Biochemist: What are we starting from?

Structural biologist: A 64-residue helical minibinder against a lipocalin-like protein from Bacteriovoracales. All structures and outcomes here are computed predictions, and none is an assay measurement.

Biochemist: The target sequence is MRLSFCMITLLFFSLLSTAQAEQLKHDPEVTNYVHLDQYLGTWYEVARFKDHPFQNDCLSSKAEYSIDGKFIAVKNSCKTLSGEIKVAHALAKVKDKETNAKLKVSFVPFFNRFGLFAGDYWILDTKEDSYSLVGAPNRKFLWILSRTPVLDEAIMNDLKAKAKEQGYDLNNLIETKTWE

The starting binder is DLFSLAENFFLKLIRQSDDGDEELFKEAFKKFVKELKENGYDFSEKELKEIYDEFYENFKEFYK

The two are predicted to dock like this:
């Protein structure tokens, strides 16, 4: 009789739906306010979620932000295993003037037809002269950025805890090679 | 190369638009196709439609 299989499947879906709904009930909270002028300049990536469409072959990465009229100009650099440096350029705009913590970033989509290059860049926590915790609101992407190529371990652990509190799955997090 | 041409096109277009206007995109895309051809990238009509749809979707997304 196949009735017991259906009963197990229904219970499984019920439990998963309840837990998932509770974790994803709200968008992640962004930081209270970002001083954009102090946020500009160089950020080194010290950790990110694996399986990012543009970064899968990147051992180390950095970003450089500057003013470009009403936009923020973005230059992302990646070092591959072979030592090749790959560069991508984008423009960002602030979507939420109250915090300056919700930005939209647009990269060229040409070579990744099924990945959206335009994405949400939400600053969850930052000290503009030290670190930044950045995530996508769908929680599929996360970055930990540092003004220095190496971030203090205590700060790293605090940012991981904050990301977990915001519903990000740290099983996806990898620590990346120091930019040299 | 092809990536640099696409980057220049897309970022220049974003600098010129306030709201993701399709007519501005269409005019810019026509110029982009001409530039692609001049640089040795000769795409089929089907390929150009796929490129158009992908780029336009990302152009609109930037303004959402």
């Amino acid at each position: 009789m196949r009735l017991s299989f259906c009963m197990i499947t229904l219970l499984f879906f019920s439990l998963l739906s309840t837990a998932q709904a509770e974790q994803l009930k709200h968008d992640p909270e962004v930081t209270n306010y970002v001083h954009l002028d102090q946020y500009l300049g160089t950020w080194y990536e010290v950790a990110r979620f694996k399986d990012h469409p543009f970064q899968n072959d990147c051992l180390s990465s950095k970003a450089e932000y500057s003013i470009d009229g009403k936009f923020i100009a973005v230059k992302n650099s990646c070092k591959t295993l072979s030592g090749e440096i790959k560069v991508a350029h984008a423009l960002a705009k602030v979507k939420d003037k109250e915090t300056n913590a919700k930005l939209k970033v647009s990269f060229v989509p040409f070579f990744n037809r099924f990945g959206l290059f335009a994405g949400d860049y939400w600053i969850l926590d930052t000290k503009e002269d030290s670190y930044s915790l950045v995530g996508a609101p769908n929680r599929k992407f996360l970055w930990i950025l540092s003004r220095t190529p190496v971030l203090d371990e205590a700060i790293m652990n605090d940012l991981k805890a904050k990301a977990k509190e915001q519903g990000y799955d740290l099983n996806n997090l990898i620590e990346t090679k120091t930019w040299e | 190369d092809l990536f640099s041409l696409a980057e220049n096109f897309f970022l220049k277009l974003i600098r010129q638009s306030d709201d993701g206007d399709e007519e501005l995109f269409k005019e810019a895309f026509k110029k982009f196709v001409k530039e692609l051809k001049e640089n040795g990238y000769d795409f089929s009509e089907k390929e150009l439609k796929e490129i158009y749809d992908e780029f336009y979707e990302n152009f609109k997304e930037f303004y959402k």

How does it sit?

Structural biologist: Its first and third helices lie across target strands and the loop from F107 to F110. Nonpolar side chains meet both surfaces, while binder R15, D18 and E61 form salt bridges with target D68, K70 and K104. Every residue we name above position 64 is the target's. Each trial is compared with the template, the best design so far.

Biochemist: Trial 1 is F10K, in the first helix, where phenylalanine rests against target S106, F107 and V108.

Structural biologist: It is predicted to impair binding, and no reliable pose emerges. A flexible, charged side chain probably suits this largely nonpolar patch poorly.

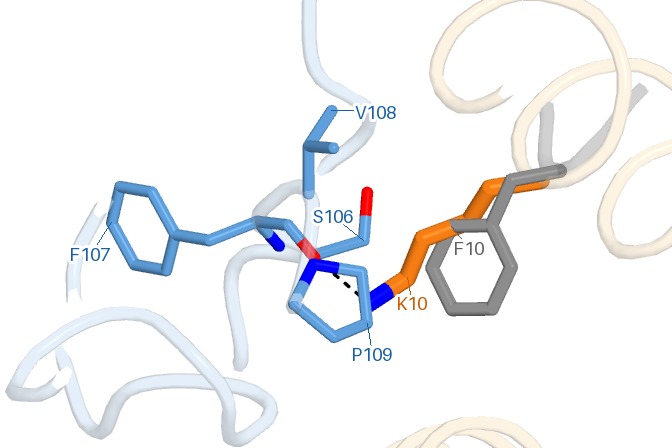
F10K beside target S106 to P109, with the old side chain gray, the new one orange and target residues blue. Here and below, any dashes link polar atoms that lie close in one sampled model; the text counts only contacts that most of the models share.

Biochemist: What about L2V? That first-helix leucine touches target F110 and F111.

Structural biologist: It ranks about level, so the template stays. Valine only grazes F110, while binder F10 picks up P109. The longer side chain seems dispensable.

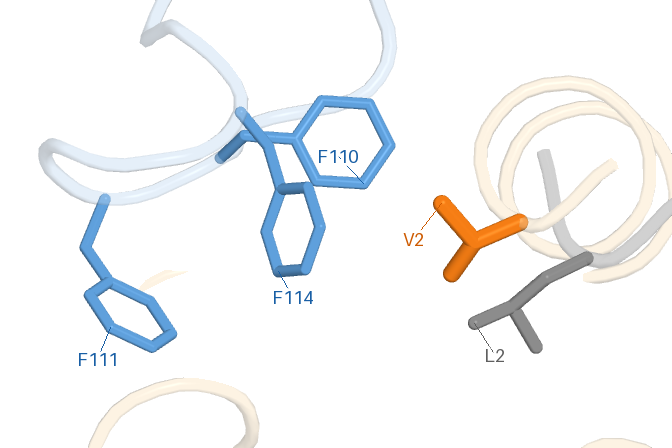
L2V with target F110, F111 and F114.

Biochemist: E50D shortens a third-helix glutamate that has no lasting target contact.

Structural biologist: The prediction is essentially unchanged. Aspartate keeps the charge and also stays clear of the target.

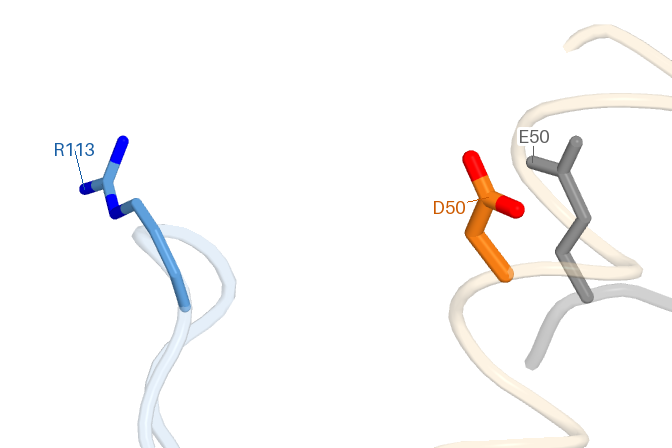
E50D with target R113.

Biochemist: Trial 4 pairs F10H, on the S106 to V108 patch, with E54D, where a third-helix glutamate meets target P109 and R113.

Structural biologist: Together they rank much like the template. Histidine hydrogen-bonds to S106 and retains V108 but loses F107, and aspartate just brushes P109 and F114. Binder F3 gains F110, and N58 gains F117. Gains and losses may cancel.

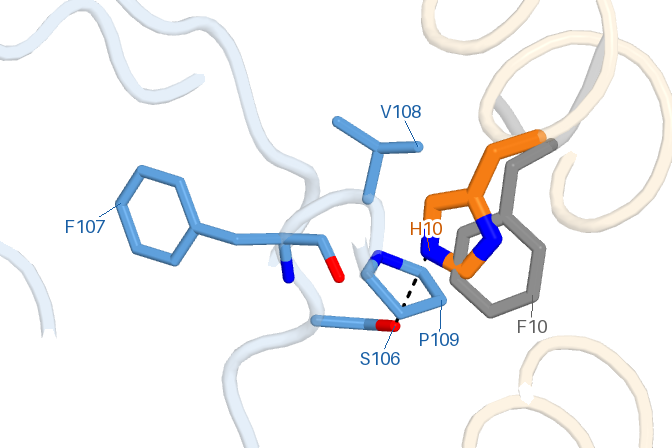
F10H against target S106 to P109.

Biochemist: And Y63E? This third-helix tyrosine skims target K93 and K95.

Structural biologist: No appreciable change is predicted. Glutamate forms no salt bridge and only skims K93. Binder N58 reaches F117 and F62 gains a backbone hydrogen bond with K93, without evident benefit.

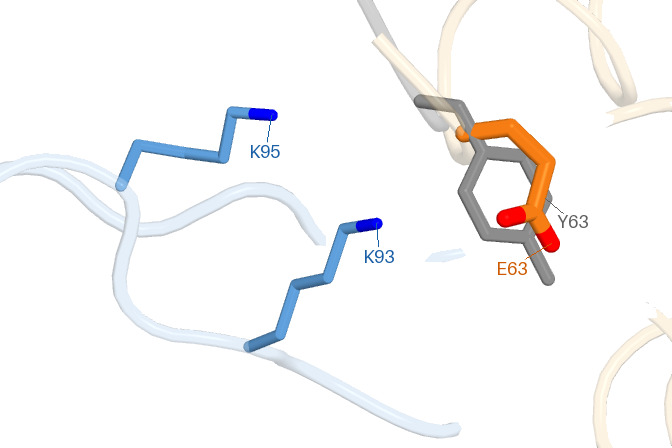
Y63E near target K93 and K95.

Biochemist: Trial 6 is F10W, again replacing the ring on target S106, F107 and V108.

Structural biologist: That is a large predicted gain, and it becomes the template. Tryptophan hydrogen-bonds to S106 and covers F107, V108 and P109, while binder F62 adds a backbone hydrogen bond with K93. The indole probably succeeds by combining a hydrogen-bond donor, which histidine also offers, with a broad nonpolar face.

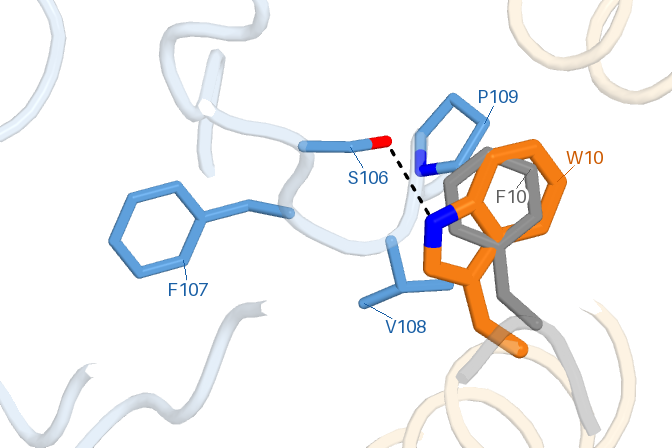
F10W against target S106 to P109.

Biochemist: Now W10K replaces that indole, together with A6M, whose first-helix alanine touches target F110.

Structural biologist: The pair ranks far worse, with no dependable pose. Lysine at position 10 already fared poorly, so it is a likely contributor, but methionine's share is unknown.

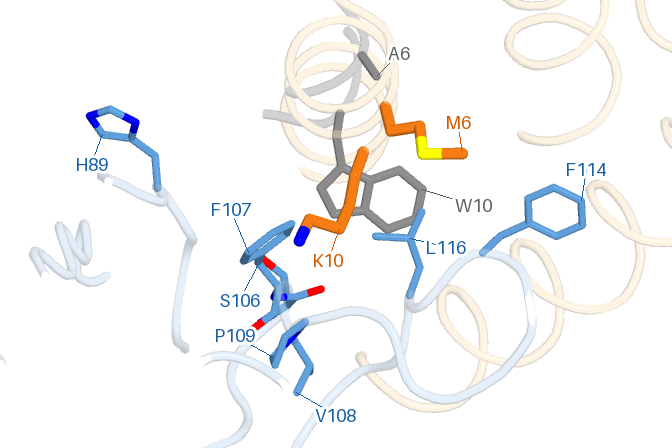
W10K and A6M among target residues including H89, S106 to P109 and F114.

Biochemist: K64S changes the binder's last residue, whose backbone hydrogen-bonds to target K95.

Structural biologist: It is predicted to be neutral and is set aside. Serine keeps that bond, as one might expect for a backbone contact.

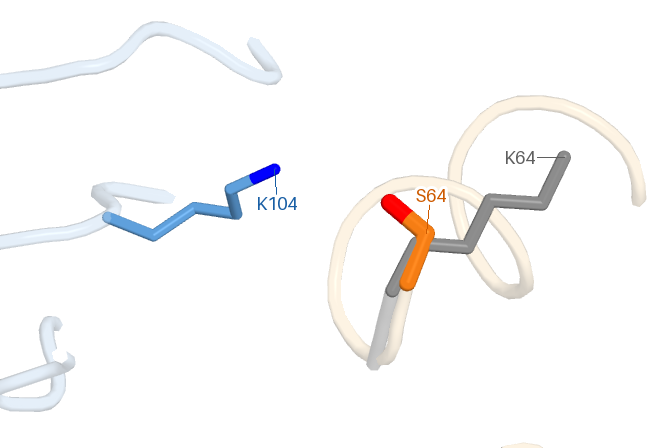
K64S near target K104.

Biochemist: What does E7Q do? This first-helix glutamate lies against target H89 and V108, hydrogen-bonding to both the backbone and side chain of H89.

Structural biologist: It brings a predicted loss. Glutamine keeps the packing and the backbone bond but loses the bond to the histidine ring, and a new bond from binder E54 to the R113 backbone does not compensate. The carboxylate seems better suited to holding both parts of H89.

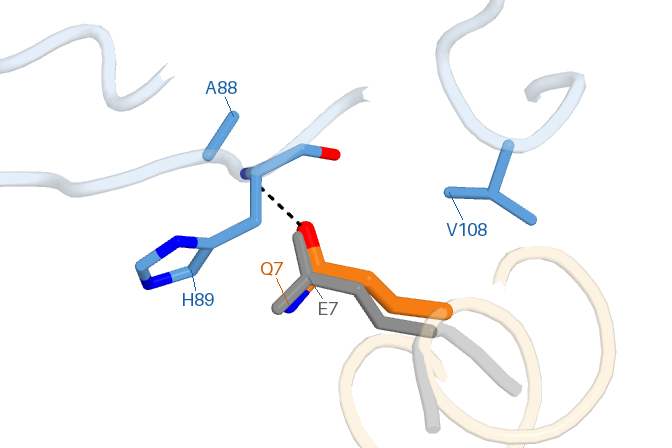
E7Q with target A88, H89 and V108.

Biochemist: Trial 10 combines F55Y, a third-helix ring on target V108 and P109, with K64S, at the backbone link to K95.

Structural biologist: This is predicted to improve binding, and both mutations enter the template. Tyrosine preserves the packing and adds a hydrogen bond to the P109 backbone. Serine keeps its link, and binder E7 trades V108 for A88. Since K64S alone was neutral, the new hydroxyl is the likely cause.

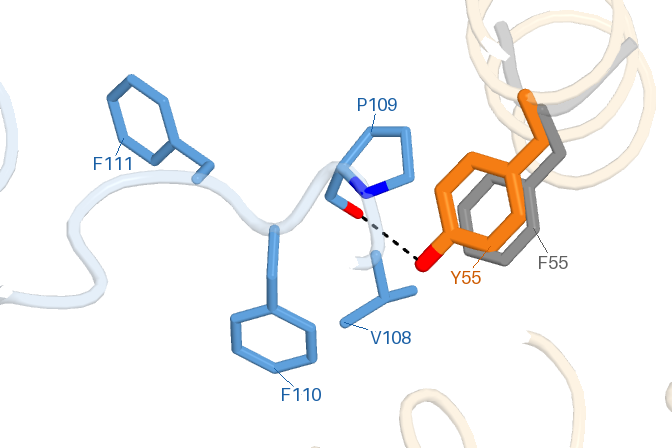
F55Y beside target V108 to F111.

Biochemist: Y56F removes the neighboring tyrosine's hydroxyl. That residue makes no persistent target contact.

Structural biologist: The ranking hardly moves, and the template stands. Phenylalanine stays off the target too.

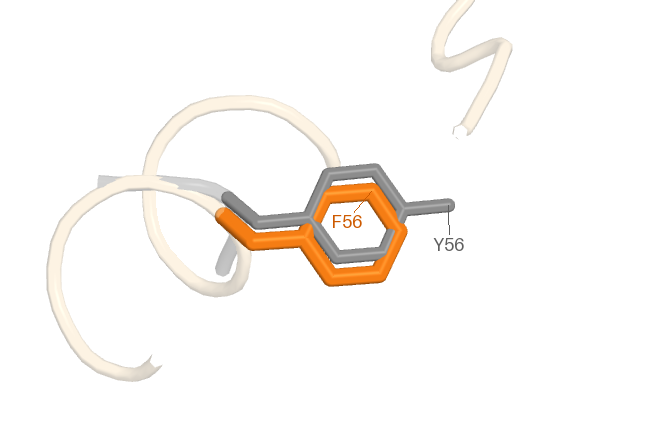
Y56F, with no target residue close enough to draw.

Biochemist: Suppose Y56F comes with G20P, in a binder loop. Neither original residue holds on to the target.

Structural biologist: Then the design ranks worse. Neither new residue engages the target, yet binder E61 loses its salt bridge with K104 and moves away from the like-charged D120, while E7 regains V108. Y56F alone was neutral, which points to proline, perhaps because it restricts the loop and shifts the helices.

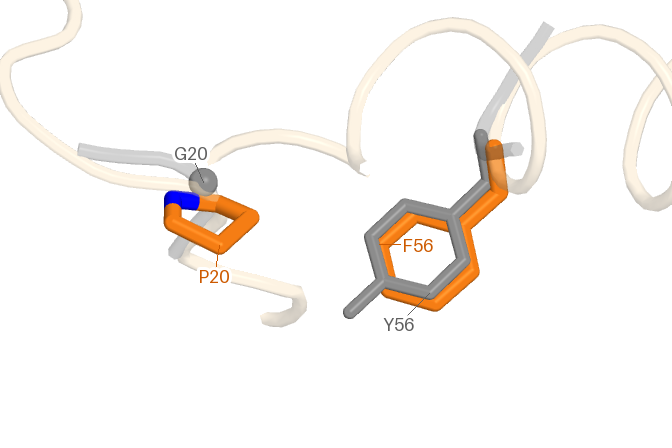
G20P and Y56F, with no target residue close enough to draw.

Biochemist: Trial 13 has S17A and N58V. The loop serine lightly touches target K70 and F71, and the third-helix asparagine sits against P109.

Structural biologist: A large loss is predicted. Alanine just grazes K70, valine leaves P109 for L116, F117 and A118, and binder E61 loses a backbone hydrogen bond with K104. The third helix may be displaced, though neither mutation can be singled out.

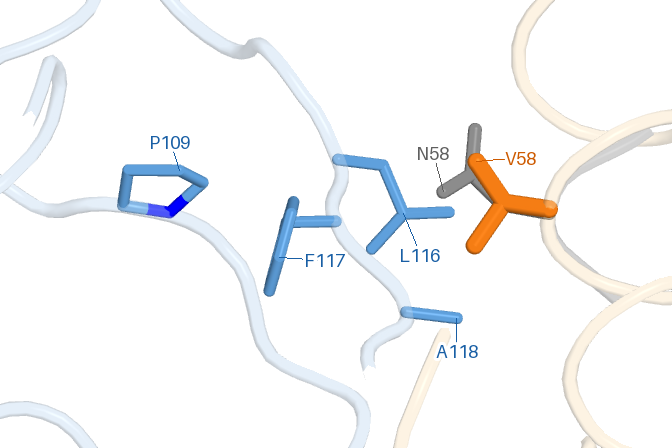
N58V with target P109, L116, F117 and A118.

Biochemist: How about E7M with F62I? E7 touches target A88 and hydrogen-bonds to H89. F62, in the third helix, nestles among F71, A92, K93 and K104 to S106, with a backbone bond to K93.

Structural biologist: They are predicted to impair binding severely, leaving no trustworthy pose. Methionine cannot reproduce glutamate's hydrogen bonds, and isoleucine may underfill the ring's site. Either or both could be responsible.

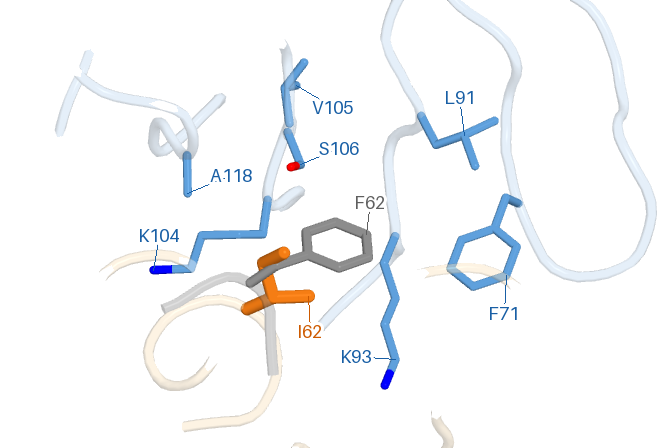
F62I among target residues including F71, L91, K93 and K104 to S106.

Biochemist: E7R alone, then, replacing the glutamate at target A88 and H89?

Structural biologist: It ranks much worse, and the binder finds no convincing placement. Arginine is longer, positive and a hydrogen-bond donor, probably a mismatch where a carboxylate accepted bonds.

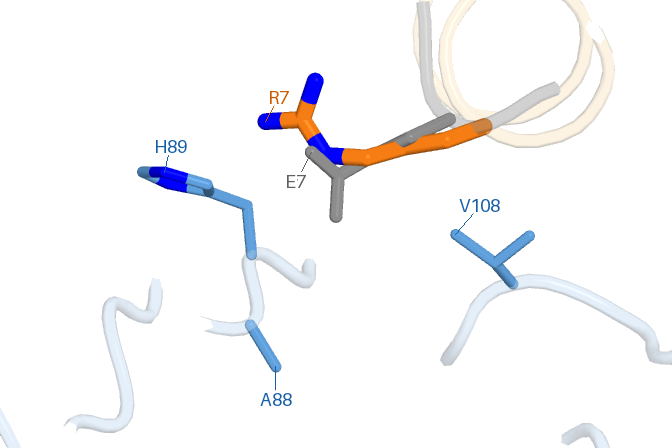
E7R with target A88, H89 and V108.

Biochemist: Trial 16 joins I14L, in the first helix against target F71 and L91, with E54K, which sits on P109.

Structural biologist: The pair gives a predicted gain and is carried forward. Leucine keeps L91 but loses F71, lysine stays on P109, and binder L11 loses L91. These contacts do not explain the gain, and neither mutation can be credited alone.

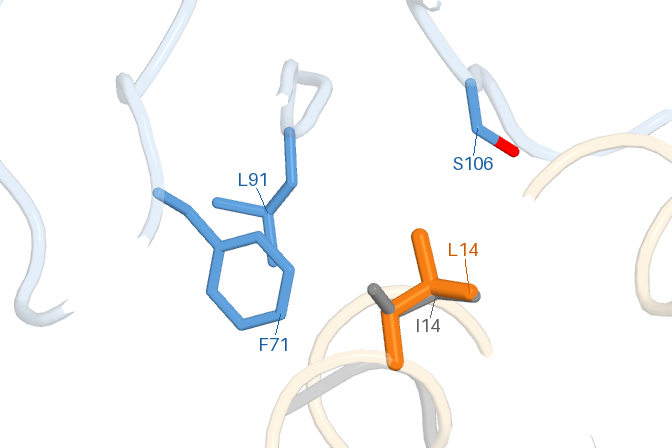
I14L with target F71, L91 and S106.

Biochemist: And E7L, at the glutamate that touches target A88 and hydrogen-bonds to H89?

Structural biologist: The predicted loss is large, with no well-defined pose. Leucine offers packing but no side-chain hydrogen bonds, again suggesting that H89 needs a polar partner.

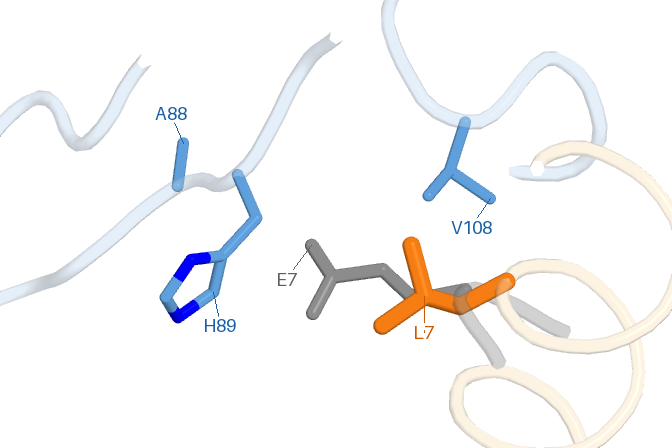
E7L with target A88, H89 and V108.

Biochemist: Which design is best overall?

Structural biologist: The one carrying F10W, I14L, E54K, F55Y and K64S. It ranks far better than the start and has a confidently predicted interface, where W10 also hydrogen-bonds to the F107 backbone and S64 now bonds to K104.

Its sequence is DLFSLAENFWLKLLRQSDDGDEELFKEAFKKFVKELKENGYDFSEKELKEIYDKYYENFKEFYS

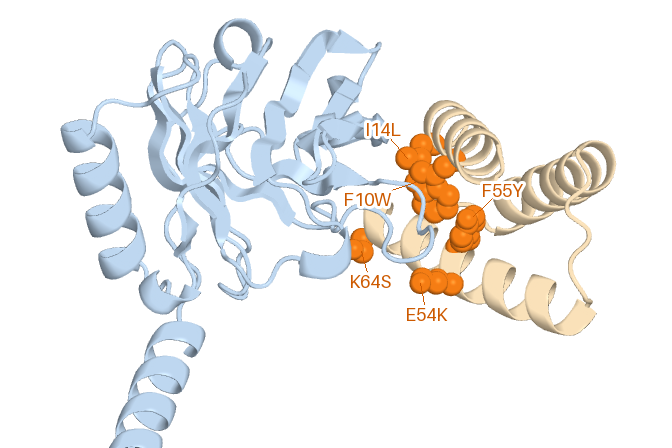
The final complex, with the target pale blue, the binder pale orange and side chains that differ from the start as orange spheres.

Biochemist: So what does this target want from a binder?

Structural biologist: The predictions favor aromatic side chains that also hydrogen-bond along target S106 to P109: tryptophan at binder position 10 and tyrosine at 55. They favor glutamate at 7, holding the backbone and ring of H89. The best design also keeps F62 among the strands, nonpolar residues against F110, and the salt bridges from R15, D18 and E61, though their individual worth is unresolved. L14 and K54 are supported only as a pair, while positions 2, 50, 56, 63 and 64 tolerate the mutations tried.

The predictions argue against lysine at 10, against glutamine, arginine or leucine at 7, and probably against proline at 20. The pairs S17A with N58V and E7M with F62I are also best avoided.